# Shaping a minibinder for ribosomal protein eL31

A lone tryptophan sits in the binding site on large ribosomal subunit protein eL31 from Methanocaldococcus jannaschii, along with a lysine-rich helix and an exposed strand. The starting binder, 88 residues long, pairs its fourth strand with that target strand. Every structure and binding outcome here is a computational prediction, not a measurement.

Target sequence: MEVLMMEERIYTIPLRDVINKSVRTKRAPRAIKKIKQFLKRHMKAEIVKIDNELNEKIWERGIQKPPARVRVKAVKEGNVVIATLAE

Starting binder: GREAIRELVRRVIRVGEENGPYPAKVFYTNSKGRRYLLEIEGGEVDVYVLMGEDEDDRAALMLFDLLAAREDEEIFELVIANLVELIQ

A model of the two together, with the target as the first chain:
């Protein structure tokens, strides 16, 4: 049996609701937290790692202005998901 | 090295148990002087590198499930392996 060791998915993750509910100084941290929780749930992973490019995208306009949505490439290997910015 | 990270994960699990439903923070400084923050909330551990004196000046590294790390040795070891790669 060929074992499918890795699973790759691309998600467009809406962030508007988290941004609107968050105190302005916590918006970027909360956006990243939603991304991590989204991936943990949708890919059923126990560990989620965030790449630097994704961090930079969320913070690029400052802590108060994360993007309203973000495209994320998520690669699952075992119980670990690595999240990177999708082109 | 790895033994320090193993002790860090054990400490995080212990702090999570002791704090019950309340959020908690564990700080770690590696041998190179880099500072990290592990926030425990809602059964999850969020790992950040601190970029300055302000704790809010941070970059996200990873998240892991606290209960899974406590109850499953395979997950516990996997958490350690990934933390060694990121924060050692």

Each design alters the parent, meaning the best binder so far.

## A60S, L63M and D65K

In the binder's fourth strand, Ala60 touches target Ile50 and Asn55, Leu63 lies against Lys36 and Lys40, and Asp65 pairs with Lys40 near the like-charged Glu46. Suppose someone swaps in A60S, L63M and D65K: is that an upgrade for predicted binding?

Yes, an upgrade, and this design becomes the parent. Ser60 hydrogen-bonds to target Lys36, Met63 adds packing against Val48, and Lys65 forms a salt bridge with Glu46. Turning repulsion into attraction may help, but no change can be credited alone.

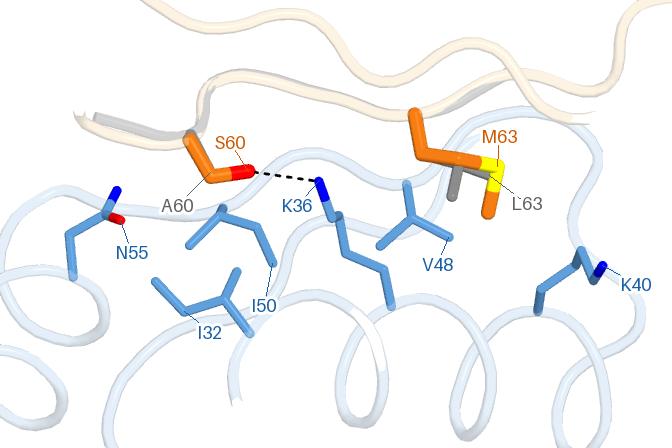
L63M and A60S, with old side chains gray and new ones orange, beside target Ile32, Lys36, Lys40 and Val48 in blue. Here and below, any dashes link polar atoms that lie close in one sampled model; a bond that most other predictions lack is treated as absent in the text.

## M63E

Binder Met63 rests on target Lys36, Lys40 and Val48. Would swapping the parent for the M63E variant improve modelled binding?

No, it is a lateral move, and the parent stays. Glu63 forms salt bridges with target Lys33 and Lys40 and a hydrogen bond with Gln37, but stops packing against Val48. The polar gains may simply offset the lost nonpolar contact.

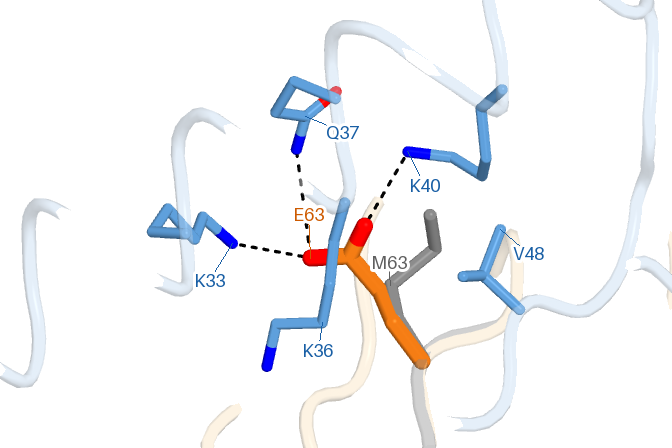
M63E beside target Lys33, Lys36, Gln37, Lys40 and Val48.

## D46E, F64K and I75N

Binder Asp46, in the third strand, pairs with target Lys33 and Lys36. Phe64 grazes target Glu46 and Ile47, while Ile75, in the third helix, meets Glu46 and Asn79. Would D46E, F64K and I75N together mature predicted affinity?

No, they erode it severely, and the binder cannot be placed reliably. Making two hydrophobic side chains polar may undermine packing between strand and helix.

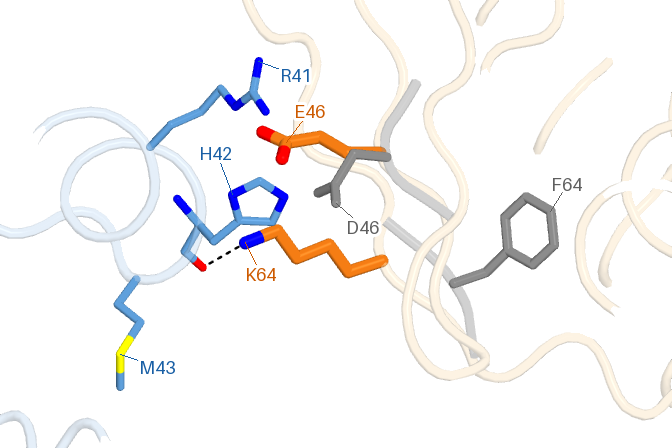
F64K and D46E, with the parent overlaid on the new pose, near target Arg41, His42 and Met43.

## E17V, E44L and R58K

Binder Glu17, in the first helix, has no lasting target contact. Glu44, in the third strand, bonds with target Gln37 and Lys40, and Arg58, in the fourth, sits near the like-charged Lys26. Would a variant with E17V, E44L and R58K be expected to bind less well than the parent?

Yes, far less well. Leu44 only brushes its former partners, Lys58 skims target Trp59, and binder Asp46 loses its bridge to Lys33. Lost charge pairing plausibly contributes, though Val17 could also unsettle its helix.

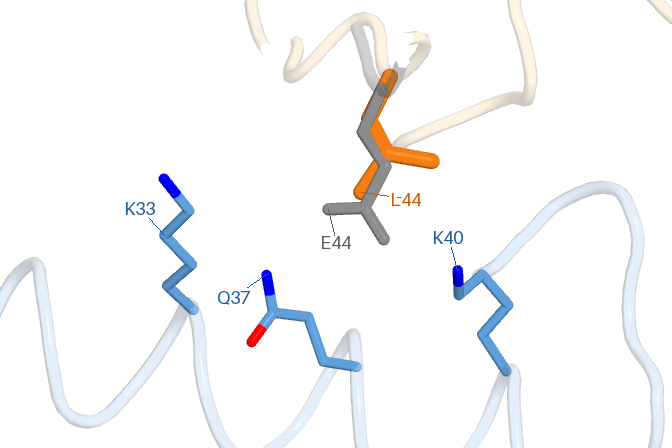
E44L beside target Lys33, Gln37 and Lys40.

## A24K, M63F and K65D

Binder Ala24, in the first strand, lies outside the interface. Met63 covers target Lys36, Lys40 and Val48, and Lys65 pairs with Glu46. Suppose A24K, M63F and K65D go in: is that an upgrade for computed binding?

No, a large downgrade. Phe63 keeps methionine's partners, while Asp65 pairs with target Lys40 but sits near Glu46 again. Binder Glu44 loses its salt bridge, and Leu78 leaves target Ile47 and Val80. The interface may be shifting, though the cause is not isolated.

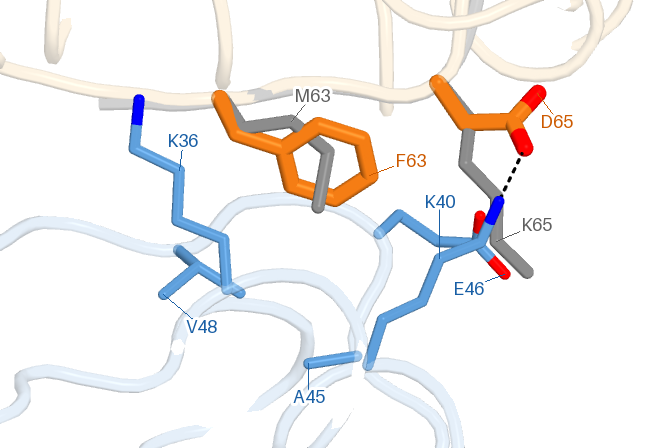
M63F and K65D beside target Lys36, Lys40, Glu46 and Val48.

## M51D

Met51 occupies a binder loop with no regular target partner. Would replacing the parent with the M51D variant improve predicted binding?

No, it is a sideways step and is not kept. Asp51 also stays clear of the target, which probably explains the indifference.

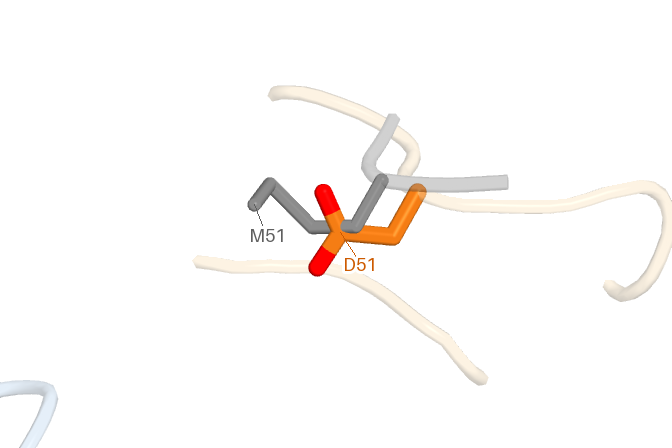
M51D, with no target residue close enough to draw.

## E44L

Binder Glu44 hydrogen-bonds to target Gln37 and forms a salt bridge with Lys40. Would E44L alone count as an affinity-maturing change in the model?

No, it erodes predicted affinity. Leu44 lies against both residues but offers neither charge nor hydrogen bonding, which suggests that packing cannot replace the carboxylate here.

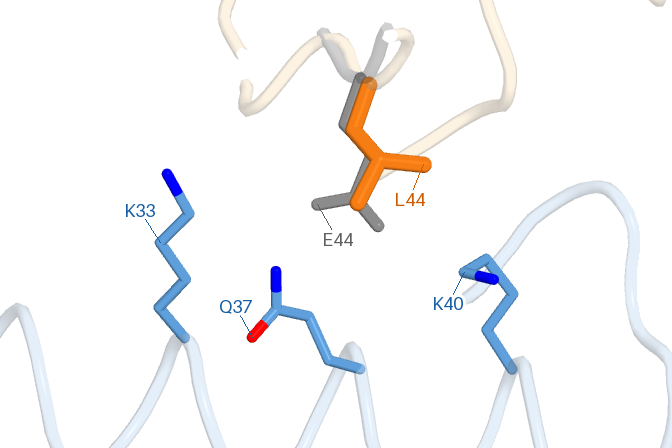
E44L with target Lys33, Gln37 and Lys40.

## A59L, M63V, I75N and E85D

On the binder's fourth strand, Ala59 grazes target Asn55, and Met63 contacts Lys36, Lys40 and Val48. On its third helix, Ile75 meets target Glu46 and Asn79, and Glu85 pairs with Lys49. Would a design with A59L, M63V, I75N and E85D be predicted to bind less well?

Yes, much less well, with no dependable docking arrangement. I75N also appears in the earlier design that could not be placed, making it a suspect, but both times other changes accompany it.

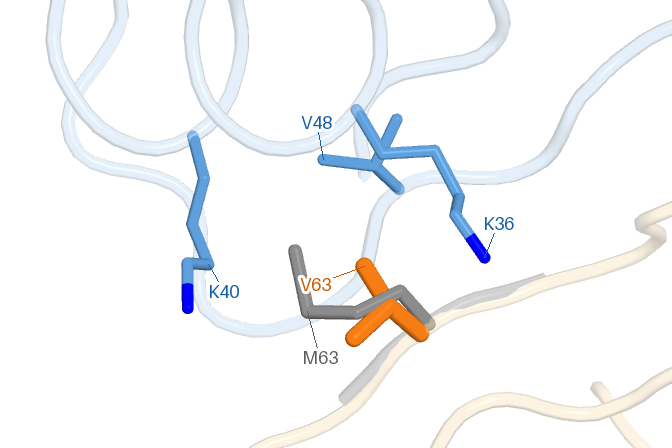
M63V beside target Lys36, Lys40 and Val48.

## R58K, K65D and L67E

Binder Arg58 lies near target Lys26, Lys65 pairs with target Glu46, and Leu67, in the second helix, has no persistent contact. Suppose someone introduces R58K, K65D and L67E: is modelled binding upgraded?

No, it is more of a wash, so the parent remains. Lys58 meets target Pro29 and Trp59, Asp65 trades the Glu46 bridge for one to Lys40, and Glu67 finds no partner. Small gains and losses may cancel, and Asp65 is evidently tolerable in this combination.

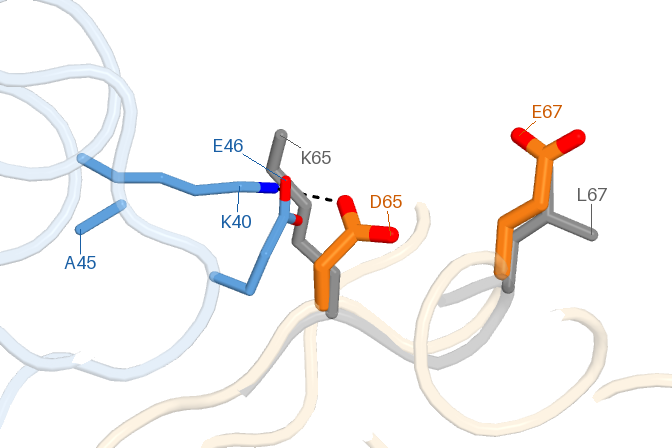
K65D and L67E with target Lys40, Ala45 and Glu46.

## R2E, Y36F, G52S and A59K

Binder Arg2 in the first helix, Tyr36 in the second strand and Gly52 in a loop are off the interface, while Ala59 just reaches target Asn55. Would exchanging the parent for a variant with R2E, Y36F, G52S and A59K improve predicted binding?

Yes, an improvement, and all four changes carry forward. Lys59 now rests against target Asn55, while the other three remain out of contact. Lysine's longer reach is a plausible reason, although effects within the binder cannot be excluded.

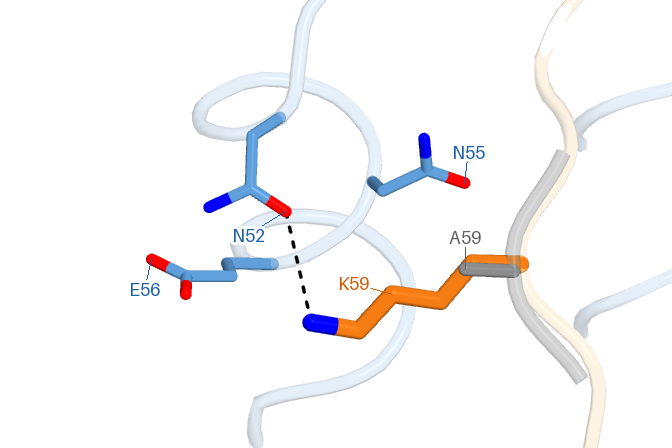
A59K beside target Asn52, Asn55 and Glu56.

## R58K

In this parent, binder Arg58 makes a backbone hydrogen bond with target Trp59. Would R58K be expected to mature affinity?

Yes, slightly, and this design becomes the parent. Lys58 keeps that bond and adds contact with target Pro29. Its slimmer tip may fit more easily beside the proline ring.

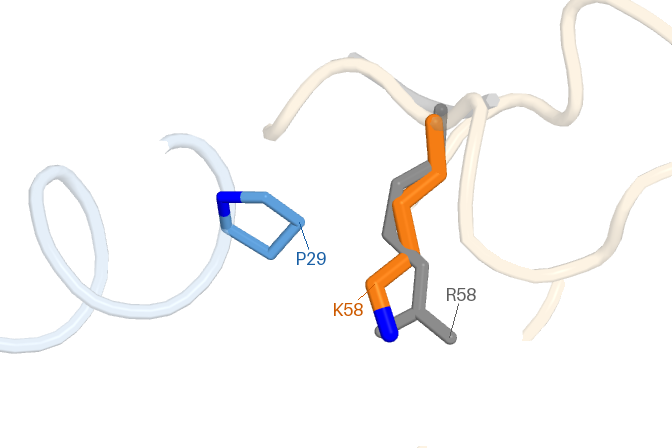
R58K beside target Pro29.

## S60A

Binder Ser60 touches target Ile32, hydrogen-bonds to Lys36 and has a backbone bond with Asn55. Would the S60A variant bind less well than the parent in the model?

Yes, its predicted binding is weaker. Ala60 gains contact with target Ile50 but loses the bond to Lys36, and binder Met63 also slips off that lysine. Although binder Tyr48 now bonds to Lys36, the serine hydroxyl appears to be the better arrangement.

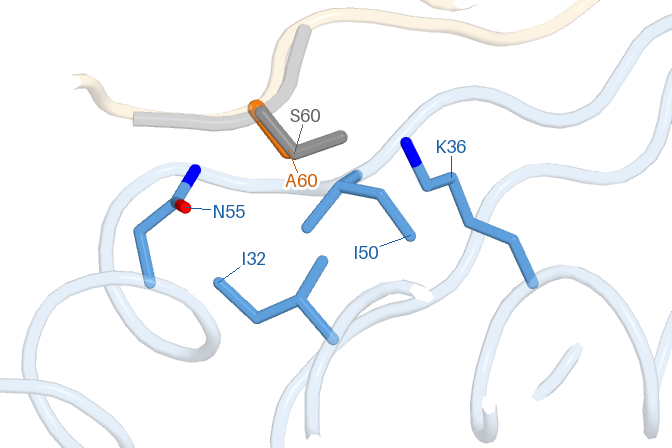
S60A among target Ile32, Lys36, Ile50 and Asn55.

## F27D

Phe27, in the binder's first strand, makes no sustained contact with the target. Suppose F27D is swapped in: is that an upgrade for predicted binding?

No, a steep downgrade, and the binder's placement becomes uncertain. Interface contacts do not explain this. The ring may support the binder's core, where a charge would be costly.

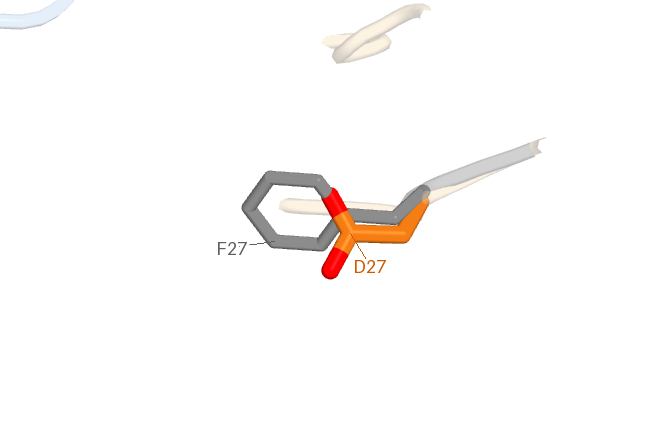
F27D, with the parent overlaid on the new pose and no target residue near enough to draw.

## K58I, L61W, V79M and N82W

Binder Lys58 meets target Pro29 and Trp59, and Leu61 pairs backbones with Ile50. From the third helix, Val79 touches target Ile47 and Asn82 hydrogen-bonds to Lys49. Would adopting K58I, L61W, V79M and N82W improve computed binding?

No, it is a major setback, and no trustworthy complex emerges. Two bulky tryptophans may crowd the strand and helix, but the four effects cannot be separated.

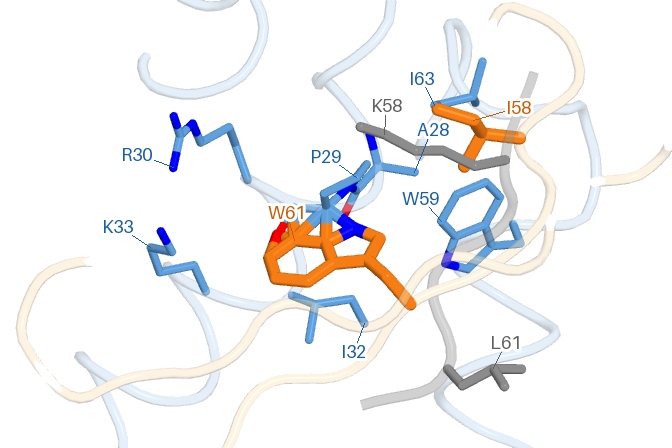
L61W and K58I, with the parent overlaid on the new pose, near target Pro29, Ile32, Lys33 and Trp59.

## L61E

Binder Leu61 engages target Ile50 through backbone hydrogen bonding. Would L61E qualify as a change that matures predicted affinity?

No, it erodes it sharply, leaving the binding geometry unresolved. Glutamate has the same backbone groups, so the contact alone gives no explanation. Leucine's side chain probably helps hold the pairing strand in position.

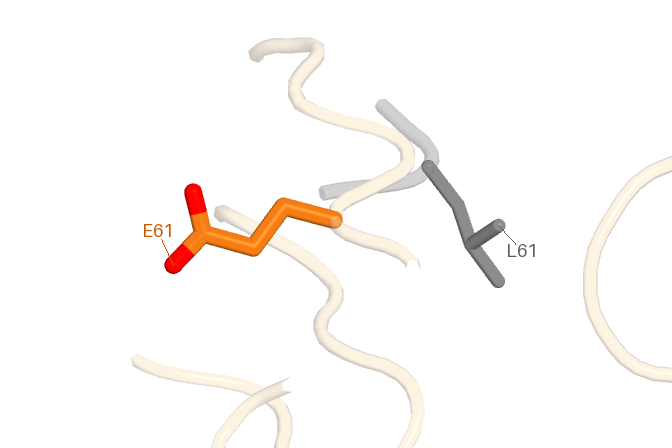
L61E, with the parent overlaid on the new pose and no target residue within drawing range.

## K59Q, S60W and M62F

Along the binder's fourth strand, Lys59 lies against target Asn55 and Trp59, Ser60 engages Ile32, Lys36 and Asn55, and Met62 rests on Lys49. Would a design with K59Q, S60W and M62F be expected to bind less well than the parent?

Yes, far less well, and it has no convincing position on the target. Tryptophan may be too large for serine's space, though the other changes could contribute.

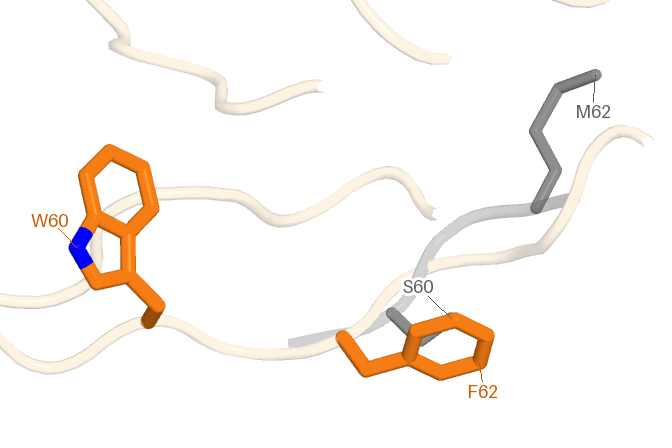
S60W and M62F, with the parent overlaid on the new pose and no target residue close enough to show.

## What the target wants from a binder

The best design carries R2E, Y36F, G52S, R58K, A59K, A60S, L63M and D65K. It is predicted to bind far better than the starting binder, with a confidently modelled interface.

Final binder: GEEAIRELVRRVIRVGEENGPYPAKVFYTNSKGRRFLLEIEGGEVDVYVLMSEDEDDKKSLMMFKLLAAREDEEIFELVIANLVELIQ

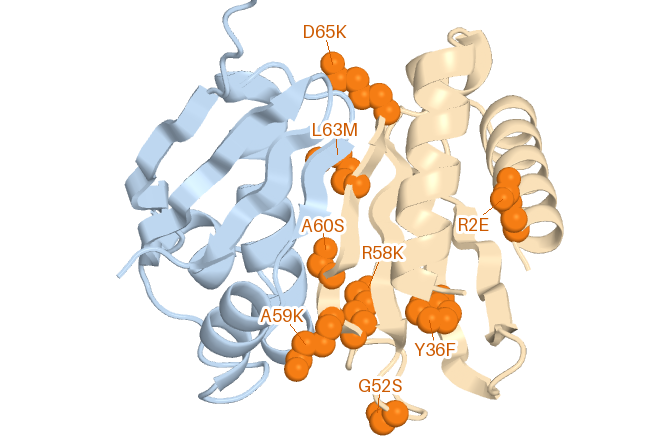
The final complex, with the target pale blue, the binder pale orange and side chains that differ from the start as orange spheres.

The predictions favor a binder strand whose positions 61, 63 and 65 pair backbones with target Ile50, Val48 and Glu46. Position 60 suits a small serine that bonds to target Lys36, and position 63 accepts methionine or glutamate. Lysine is slightly preferred to arginine at 58. Lysines at 59 and 65 also fit, although each arrives with other changes.

Around that strand, the favored binder answers target Lys26, Lys33, Lys36 and Lys40 with acidic residues at 41, 44, 46 and 56, with the clearest evidence for Glu44. Its third helix lays hydrophobic Ile75, Leu78 and Val79 over the region around target Ile47, while Asn82 and Glu85 engage target Lys49.

The predictions argue against leucine at binder position 44, removing the hydroxyl at 60, and putting an acid in place of Phe27 or Leu61. Less certainly, because the changes come in groups, they also disfavor added aromatic bulk along the pairing strand and polar replacements for Phe64 or Ile75.